The target was a plasmid pRiA4b Orf3-like domain-containing protein from Lactiplantibacillus, with the sequence: MDNAAAMELMIKLAEVHPAVYRKLVVPLSIRYDQLHVLIQLAFGWDNSHLYSFQPQGQPRQYVPTLTGMGFDDDELLTTQSYVYPDLLQADIVYTYDFGATWDHLISLNKIITFADLPGIAVPSCITYRGNNVPENASYDEVAGKILPEPEKFDKAALNKRLWLWSRAGEQMVHTENLGLAPISELNEDF

The starting design was a minibinder of 86 residues: MEKLTLVSAMPLDGEAILEFRTESGQLIGADSDEVDVDKIVSATLLSEPDEDDEDADGDGMVEVEDTDGDTTEVHAFLYDNDDDDN

Predicted complex (target, then binder):
Amino acid sequence: MDNAAAMELMIKLAEVHPAVYRKLVVPLSIRYDQLHVLIQLAFGWDNSHLYSFQPQGQPRQYVPTLTGMGFDDDELLTTQSYVYPDLLQADIVYTYDFGATWDHLISLNKIITFADLPGIAVPSCITYRGNNVPENASYDEVAGKILPEPEKFDKAALNKRLWLWSRAGEQMVHTENLGLAPISELNEDF
Amino acid sequence: MEKLTLVSAMPLDGEAILEFRTESGQLIGADSDEVDVDKIVSATLLSEPDEDDEDADGDGMVEVEDTDGDTTEVHAFLYDNDDDDN
Repeated sequence: MDNAAAMELMIKLAEVHPAVYRKLVVPLSIRYDQLHVLIQLAFGWDNSHLYSFQPQGQPRQYVPTLTGMGFDDDELLTTQSYVYPDLLQADIVYTYDFGATWDHLISLNKIITFADLPGIAVPSCITYRGNNVPENASYDEVAGKILPEPEKFDKAALNKRLWLWSRAGEQMVHTENLGLAPISELNEDF
Repeated sequence: MEKLTLVSAMPLDGEAILEFRTESGQLIGADSDEVDVDKIVSATLLSEPDEDDEDADGDGMVEVEDTDGDTTEVHAFLYDNDDDDN
């Protein structure tokens, strides 16, 4: 894959039925902190809680701020870590809001080459299932119960926000221009 | 009955997440915890999903045949195509 430019990810909200998922094309070089922002946009969430990523079956976790608790070699900063090498080894769990514990399963579907790229916006949402689950909703059941008052998903609106994200340059993780809370406020809220 | 082309089959979260294409080019989703993505041989559209799907699971039906000759009926839905296809 010496011509690899982007990757197509399936991102599914764990244990929600019917399935809620977003298939996203993202840059191959995306960092974990950048992917966090794209997931918040894709699921309609407000970037109001701490998060982590963990490749399945492995002890390391990627966090926005090192806690210093436990085994130091097992925590890495999302701001300094790239997603693609880990996806070659395992699916990744994204956990958001450690109180409610919203897990997403992230799987690599396929690699997009430079030859394929001139017809594909990066980032973009390709397909999806399910409306947005409200961030403050209670999830009490596993088997197919629909959360009260789901927010309608609008793929075109998401793709416009992803386009704005792509134009932000080094400000992609500062989310005020996208209508999300800034990452620095997440640390103050917990 | 219409034979479907398998576009994607991904195991994720204990489910098979399946995408099929009809002869007219329409993209149909079908998600099931009873299908093994590595054993799919063929799929047949049993009933067409409605564009205005009121049911969360989908109102269409697809029959998936596996390598053992067993068949599984899976609820199917249309992917929302309010964006340009190109």

The site spanned several target strands and an adjoining loop. The binder's first two strands and their connecting loop lay against target Met10, Lys12, Tyr21, Lys23 and Leu105, while later parts of the binder met target Pro18, Thr127, Tyr128 and Arg129. Every structure and binding outcome described here was computed, and none was measured. Each candidate carried swaps in the binder and was compared with the incumbent, the best design up to that point.

The first candidate changed Phe77 to Leu and Asp83 to Pro. Phe77, on the sixth strand, had rested against target Arg129, and the loop residue Asp83 had grazed target Ala156. The candidate was predicted to bind worse. Neither new residue held a steady contact, suggesting that leucine was a poor substitute for a flat ring beside the arginine.

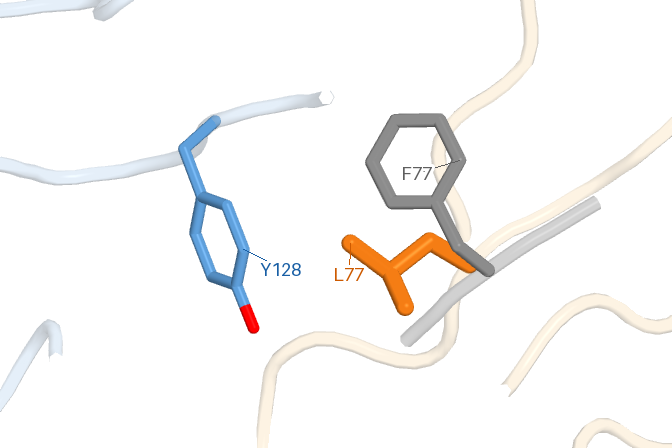
Phe77 to Leu near target Tyr128, with the old binder laid onto the new pose, the old side chain in gray, the new in orange and the target in blue. In every panel, a dashed line is a polar contact in that particular model; the text follows the consensus of the predictions, so the two can differ.

The second candidate combined Asp13 to Leu with Asp82 to Ala. From the loop after the first strand, Asp13 had touched target Lys12, Ala14 and Leu105, forming a salt bridge with the lysine and a hydrogen bond to the backbone of target Glu15; Asp82 had no steady partner. The pair was predicted to be very harmful. Ala82 only brushed target Ala156, while Leu13 kept the packing but lost the polar bonds, the likelier cause.

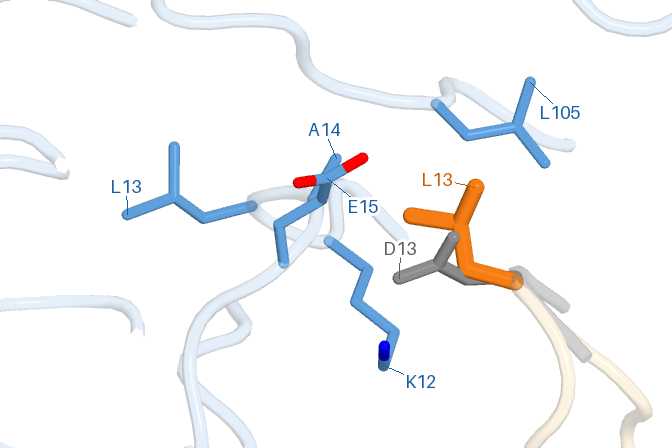
Asp13 to Leu beside target Lys12, Ala14, Glu15 and Leu105.

Next came Leu12 to Thr and Asp83 to Phe. Unlike the peripheral Asp83, Leu12 on the first strand had nestled among target Met10, Lys12, Leu105 and Ser107. These swaps were predicted to be harmless but offered no gain, and were not kept. Thr12 only skimmed the same patch, and Phe83 found no steady contact. New hydrogen bonds, from binder Ser8 to target Lys23 and binder Glu19 to target Thr127, may have offset the looser packing.

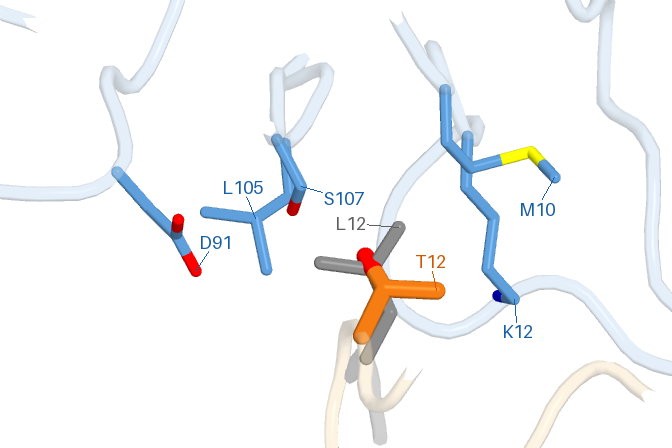
Leu12 to Thr with target Met10, Lys12, Leu105 and Ser107.

Asp13 to Trp was paired with Asp31 to Phe. Asp13 had bridged to target Lys12, and Asp31, on the third strand, had lain against target Tyr21 and formed a salt bridge with target Arg129. This candidate was predicted to bind far worse. It could not be placed reliably on the target, plausibly because bulky, neutral rings had replaced the partners of positive charges.

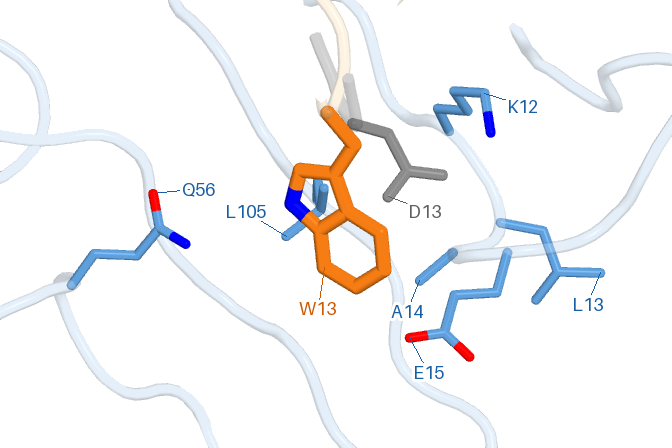
Asp13 to Trp, laid onto the earlier design's pose, with target Lys12, Glu15 and Leu105.

The fifth candidate changed Asp13 to Asn, opposite target Lys12, and Asp83 to Glu, near target Ala156. Predicted binding was far worse, and no dependable pose emerged. Asparagine resembles aspartate in shape but is uncharged, which pointed to the lost charge, although the swap was not tested alone.

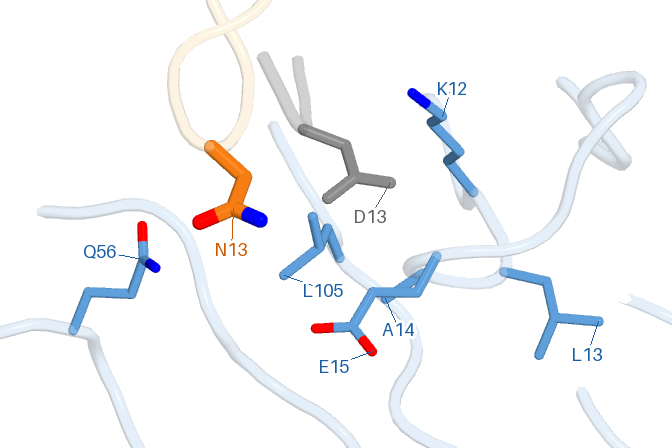
Asp13 to Asn near target Lys12, Ala14, Glu15 and Leu105.

Met10 to Ile and Ala56 to Pro followed. Binder Met10, on the first strand, had touched the target's own Met10 and Asn109; Ala56, in a loop, had met target Pro18 and made a backbone hydrogen bond to target Arg129. The candidate was predicted to bind better and became the incumbent, carrying both swaps forward. The new residues kept the same partners, so their contacts did not explain the gain. Isoleucine favors strands and proline restricts loops, and either might have steadied the bound shape.

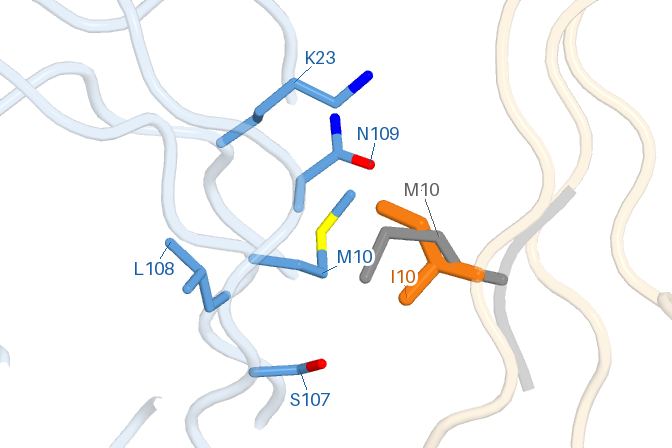
Binder Met10 to Ile facing target Met10, Ser107 and Asn109.

On this background, Asp13 to Leu was combined with Glu15 to Asn. In the incumbent, both Asp13 and the binder's second-strand Glu15 formed salt bridges with target Lys12. The swaps were predicted to be very harmful. The binder had no reliable placement, perhaps because the lysine had lost its acidic partners.

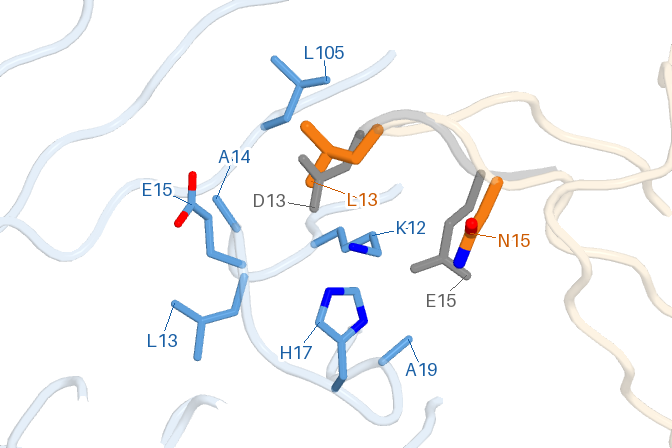
Binder Asp13 to Leu and Glu15 to Asn with target Lys12, Glu15, His17 and Leu105.

The eighth candidate carried Asp13 to Val, again opposite target Lys12, and Gly58 to Glu, at a loop position that had grazed target Arg129. It was predicted to bind far worse, with an uncertain pose. Valine could not supply aspartate's polar bonds, though losing a flexible glycine might also have mattered.

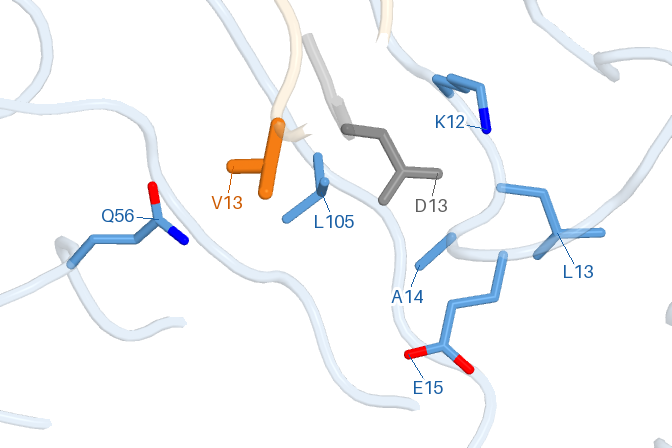
Asp13 to Val, laid onto the earlier design's pose, beside target Lys12, Glu15 and Leu105.

Ile10 to Val shortened the side chain lying against target Met10 and Asn109, while Asp13 to Asn neutralized a partner of target Lys12. Together they were predicted to be very harmful. Val10 retained its neighbors, but Asn13 touched only target Leu105, without the salt bridge or the hydrogen bond. The charge therefore seemed important for seating this loop.

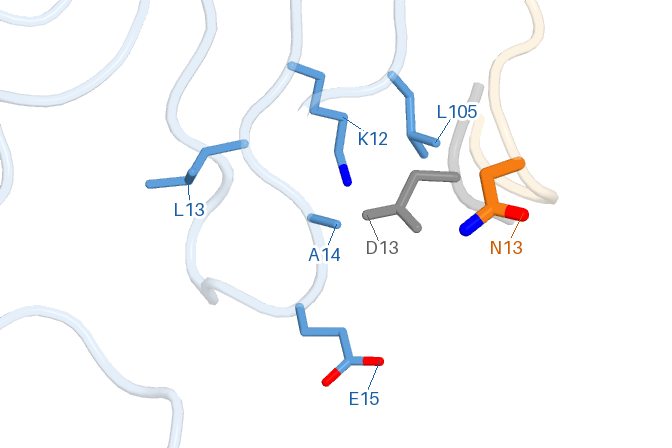
Asp13 to Asn with target Lys12, Leu13, Ala14, Glu15 and Leu105.

Leu12 to Phe was then tried with Phe77 to Leu. The old residues had contacted the patch around target Leu105 and target Arg129, respectively. Binding was predicted to be far worse, and no trustworthy pose was found. Since Phe77 to Leu had accompanied a smaller loss earlier, a ring at position 12 may have been too large for the patch.

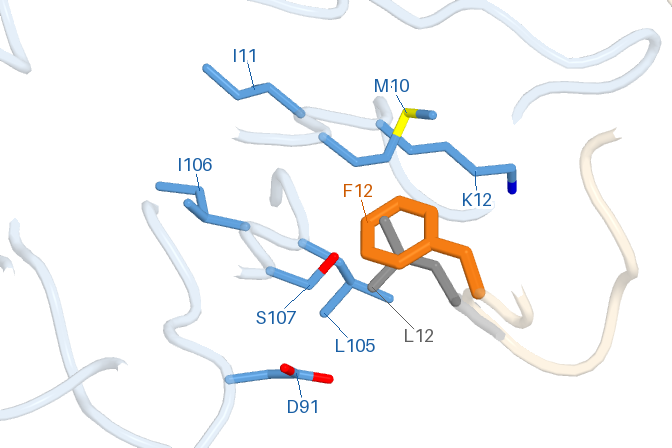
Leu12 to Phe among target Met10, Lys12, Leu105 and Ser107.

The eleventh candidate changed Pro11 to Val and Glu19 to Gln. Pro11, on the first strand, had scarcely reached target Asp91, whereas Glu19, on the second, had a salt bridge with target Lys23. The result was predicted to bind worse. Val11 remained marginal, and Gln19 hydrogen-bonded to target Lys23 and Thr127, while binder Glu15 lost its bridge to target Lys12. Neutral hydrogen bonds apparently did not repay the lost charge pairing.

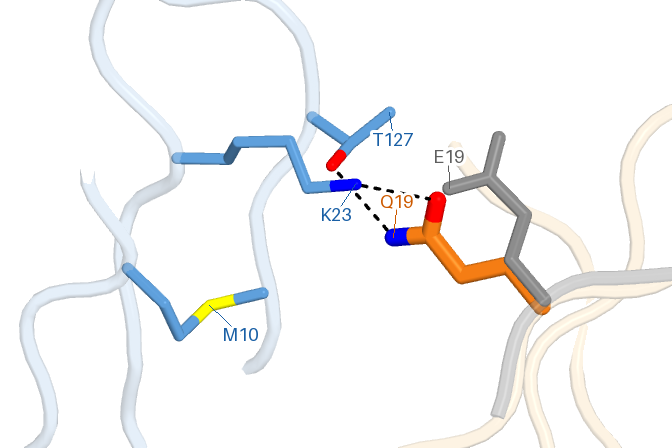
Glu19 to Gln near target Met10, Lys23 and Thr127.

Ile17 to Leu came with Phe77 to Val. Ile17, on the second strand, had sat against target Met10 and Tyr21, and Phe77 against target Arg129. The combination was predicted to be harmful. Leu17 kept its partners and added target Lys12, but Val77 hardly reached the arginine, and binder Asp31 and Pro56 lost contact with target Tyr21 and Pro18, respectively. Loosening around the arginine seemed the more likely cause.

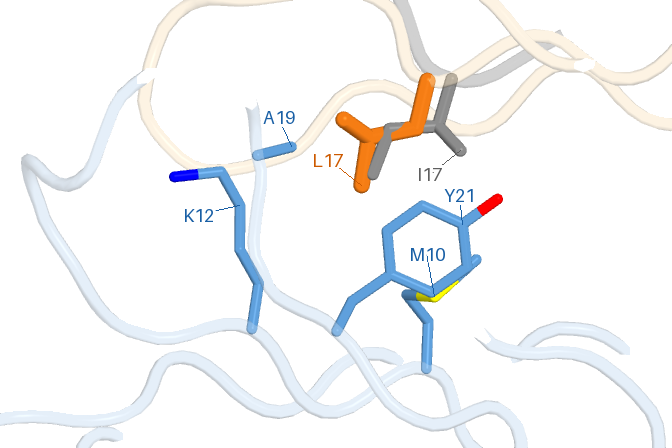
Ile17 to Leu with target Met10, Lys12, Ala19 and Tyr21.

Another candidate joined Glu15 to Gln with Asp31 to Ser. Binder Glu15 had paired with target Lys12; Asp31 had paired with target Arg129 and hydrogen-bonded to target Tyr21. It was predicted to bind far worse and lacked a credible pose. With Asp13 still present, this implied that at least one of these other acids also mattered.

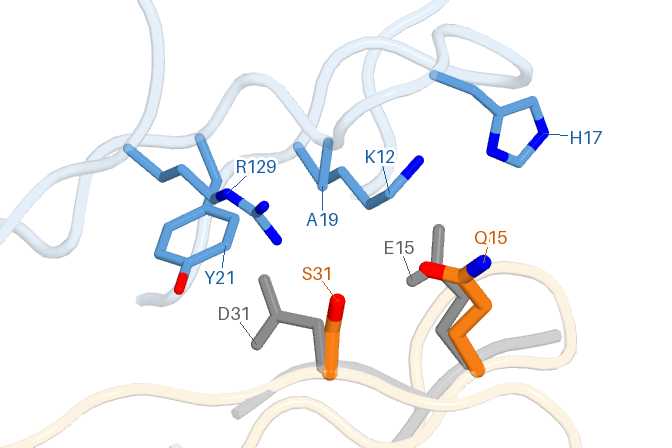
Binder Glu15 to Gln and Asp31 to Ser, laid onto the earlier design's pose, with target Lys12, Tyr21 and Arg129.

Phe77 to Ile, beside target Arg129, was tested with Asp80 to Phe, at a loop residue that had touched and hydrogen-bonded to target Tyr128. These swaps were predicted to be harmful. Both new side chains kept the packing, but the bond to Tyr128 disappeared, as did the contacts of binder Asp31 with target Tyr21. Those losses may have outweighed contacts gained elsewhere.

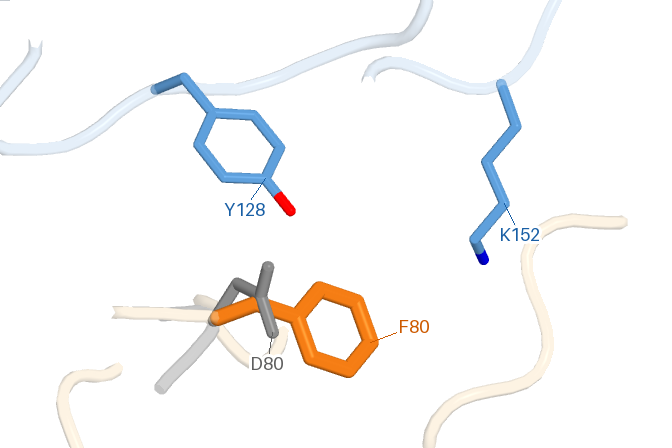
Asp80 to Phe beside target Tyr128 and Lys152.

The fifteenth candidate changed Ile10 to Leu, next to target Met10 and Asn109, and Asp13 to Pro, next to target Lys12 and Glu15. Far worse binding was predicted. Leu10 traded target Asn109 for Ser107, Pro13 touched only target Leu105, and binder Leu12 lost part of its packing. Proline lacked the charge and may also have distorted the end of the strand.

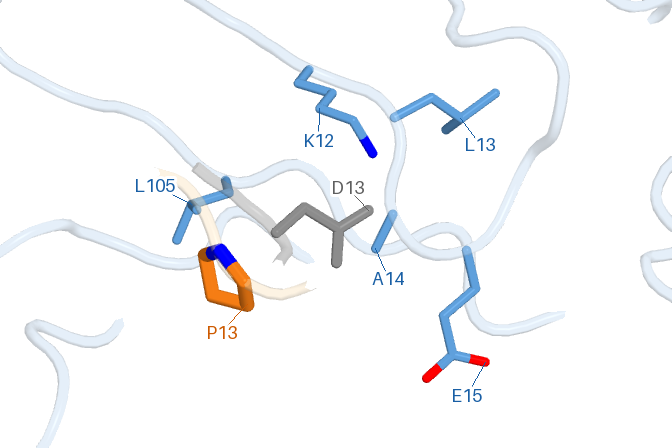
Asp13 to Pro with target Lys12, Ala14, Glu15 and Leu105.

Phe77 to Leu, at target Arg129, was also paired with Tyr79 to Phe. The loop residue Tyr79 had lain against target Tyr21, Thr127 and Tyr128, with a hydrogen bond to Tyr21. The pair was predicted to be very harmful. Leu77 still met the arginine, but Phe79 retained only target Tyr128, and binder Pro56 lost its hold on target Pro18 and Arg129. The tyrosine's hydroxyl probably helped to position this side of the interface.

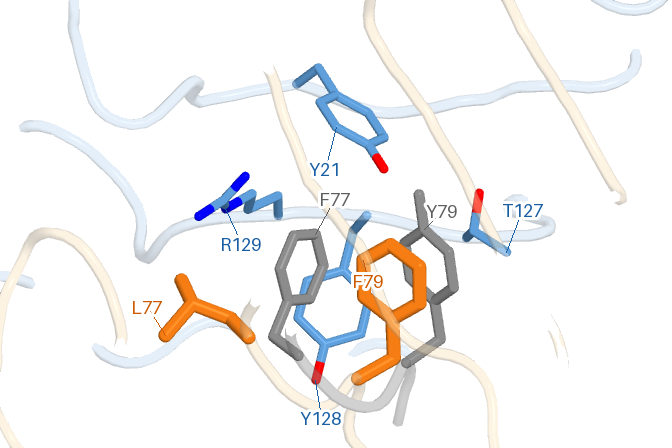
Tyr79 to Phe and Phe77 to Leu with target Tyr21, Thr127, Tyr128 and Arg129.

Leu12 to Ile was combined with Asp59 to Asn. Leu12 had contacted target Met10, Lys12, Leu105 and Ser107, while Asp59, in a loop, had no steady partner. The swaps were predicted to be helpful, and both passed into a new incumbent. Ile12 kept all but target Ser107, Asn59 made no steady contact, and binder Asp31 parted from target Tyr21, so the contacts left the gain unexplained. Isoleucine's preference for strands or reduced repulsion within an acidic loop could have contributed.

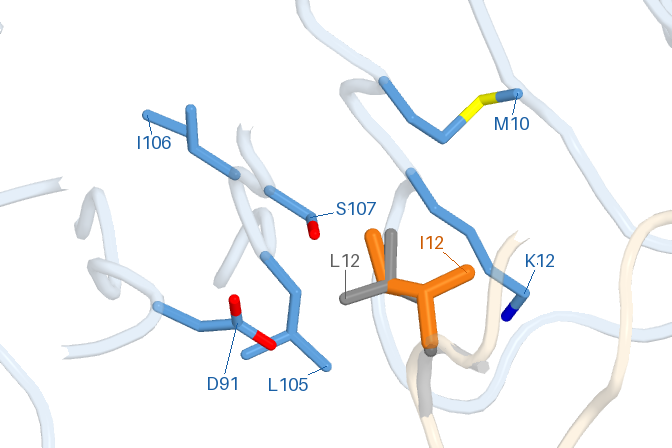
Leu12 to Ile among target Met10, Lys12, Leu105 and Ser107.

The next candidate carried Asp57 to Phe and His75 to Gln. Asp57, in a loop, had made a backbone hydrogen bond to target Arg129; His75, on the sixth strand, had no lasting contact. It was predicted to bind about as well as the incumbent, which stayed. Phe57 preserved the bond, as a main-chain interaction allows, and added packing against target His17 and Pro18. Any benefit may have been offset by binder Tyr79 no longer packing against target Tyr21.

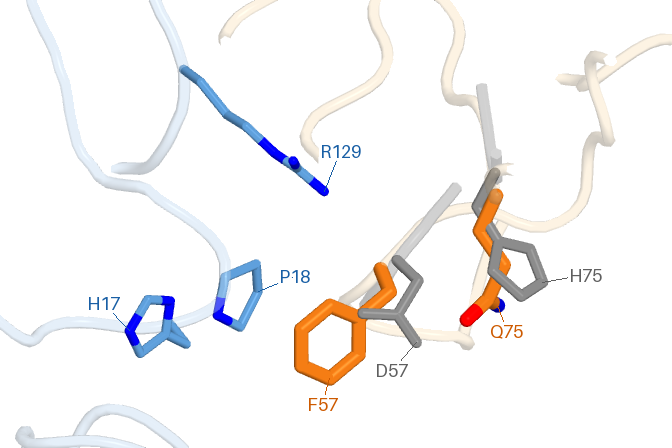
Asp57 to Phe and His75 to Gln with target His17, Pro18 and Arg129.

The best design overall thus carried Met10 to Ile, Leu12 to Ile, Ala56 to Pro and Asp59 to Asn. It was predicted to bind far better than the starting design, with a confidently modelled interface, and had the sequence: MEKLTLVSAIPIDGEAILEFRTESGQLIGADSDEVDVDKIVSATLLSEPDEDDEDPDGNGMVEVEDTDGDTTEVHAFLYDNDDDDN

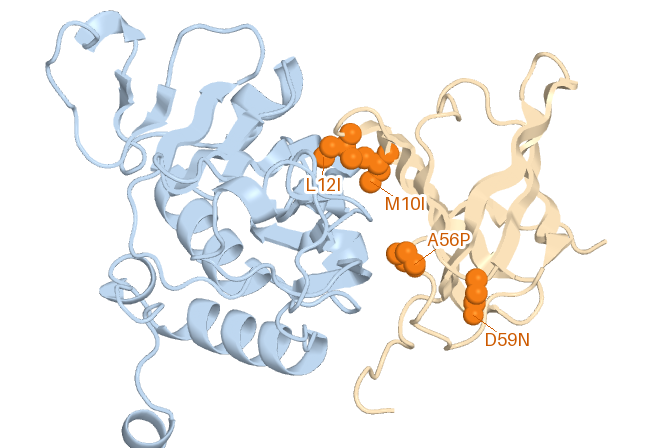
The whole final complex, with the target in pale blue, the binder in pale orange and side chains that differ from the start as orange spheres.

Because swaps always came in pairs, preferences at single positions remained inferences. Most consistently, the predictions favored acidic binder residues opposite the target's positive charges: Asp13 and Glu15 at target Lys12, Glu19 at target Lys23, and Asp31 at target Arg129. Every candidate lacking Asp13 was predicted to bind far worse. Over target Met10 and its neighbors, the predictions favored medium-sized branched side chains, with isoleucine at binder positions 10, 12 and 17, although threonine was tolerated at 12. Around target Tyr21, Tyr128 and Arg129, they favored the ring of binder Phe77, the hydrogen bonds of binder Tyr79 and Asp80, and a loop offering its backbone at positions 56 and 57, where proline and phenylalanine, respectively, were accommodated. They argued against neutralizing the salt-bridging acids, placing a large ring at position 12, making position 77 aliphatic, or removing the hydroxyl of Tyr79.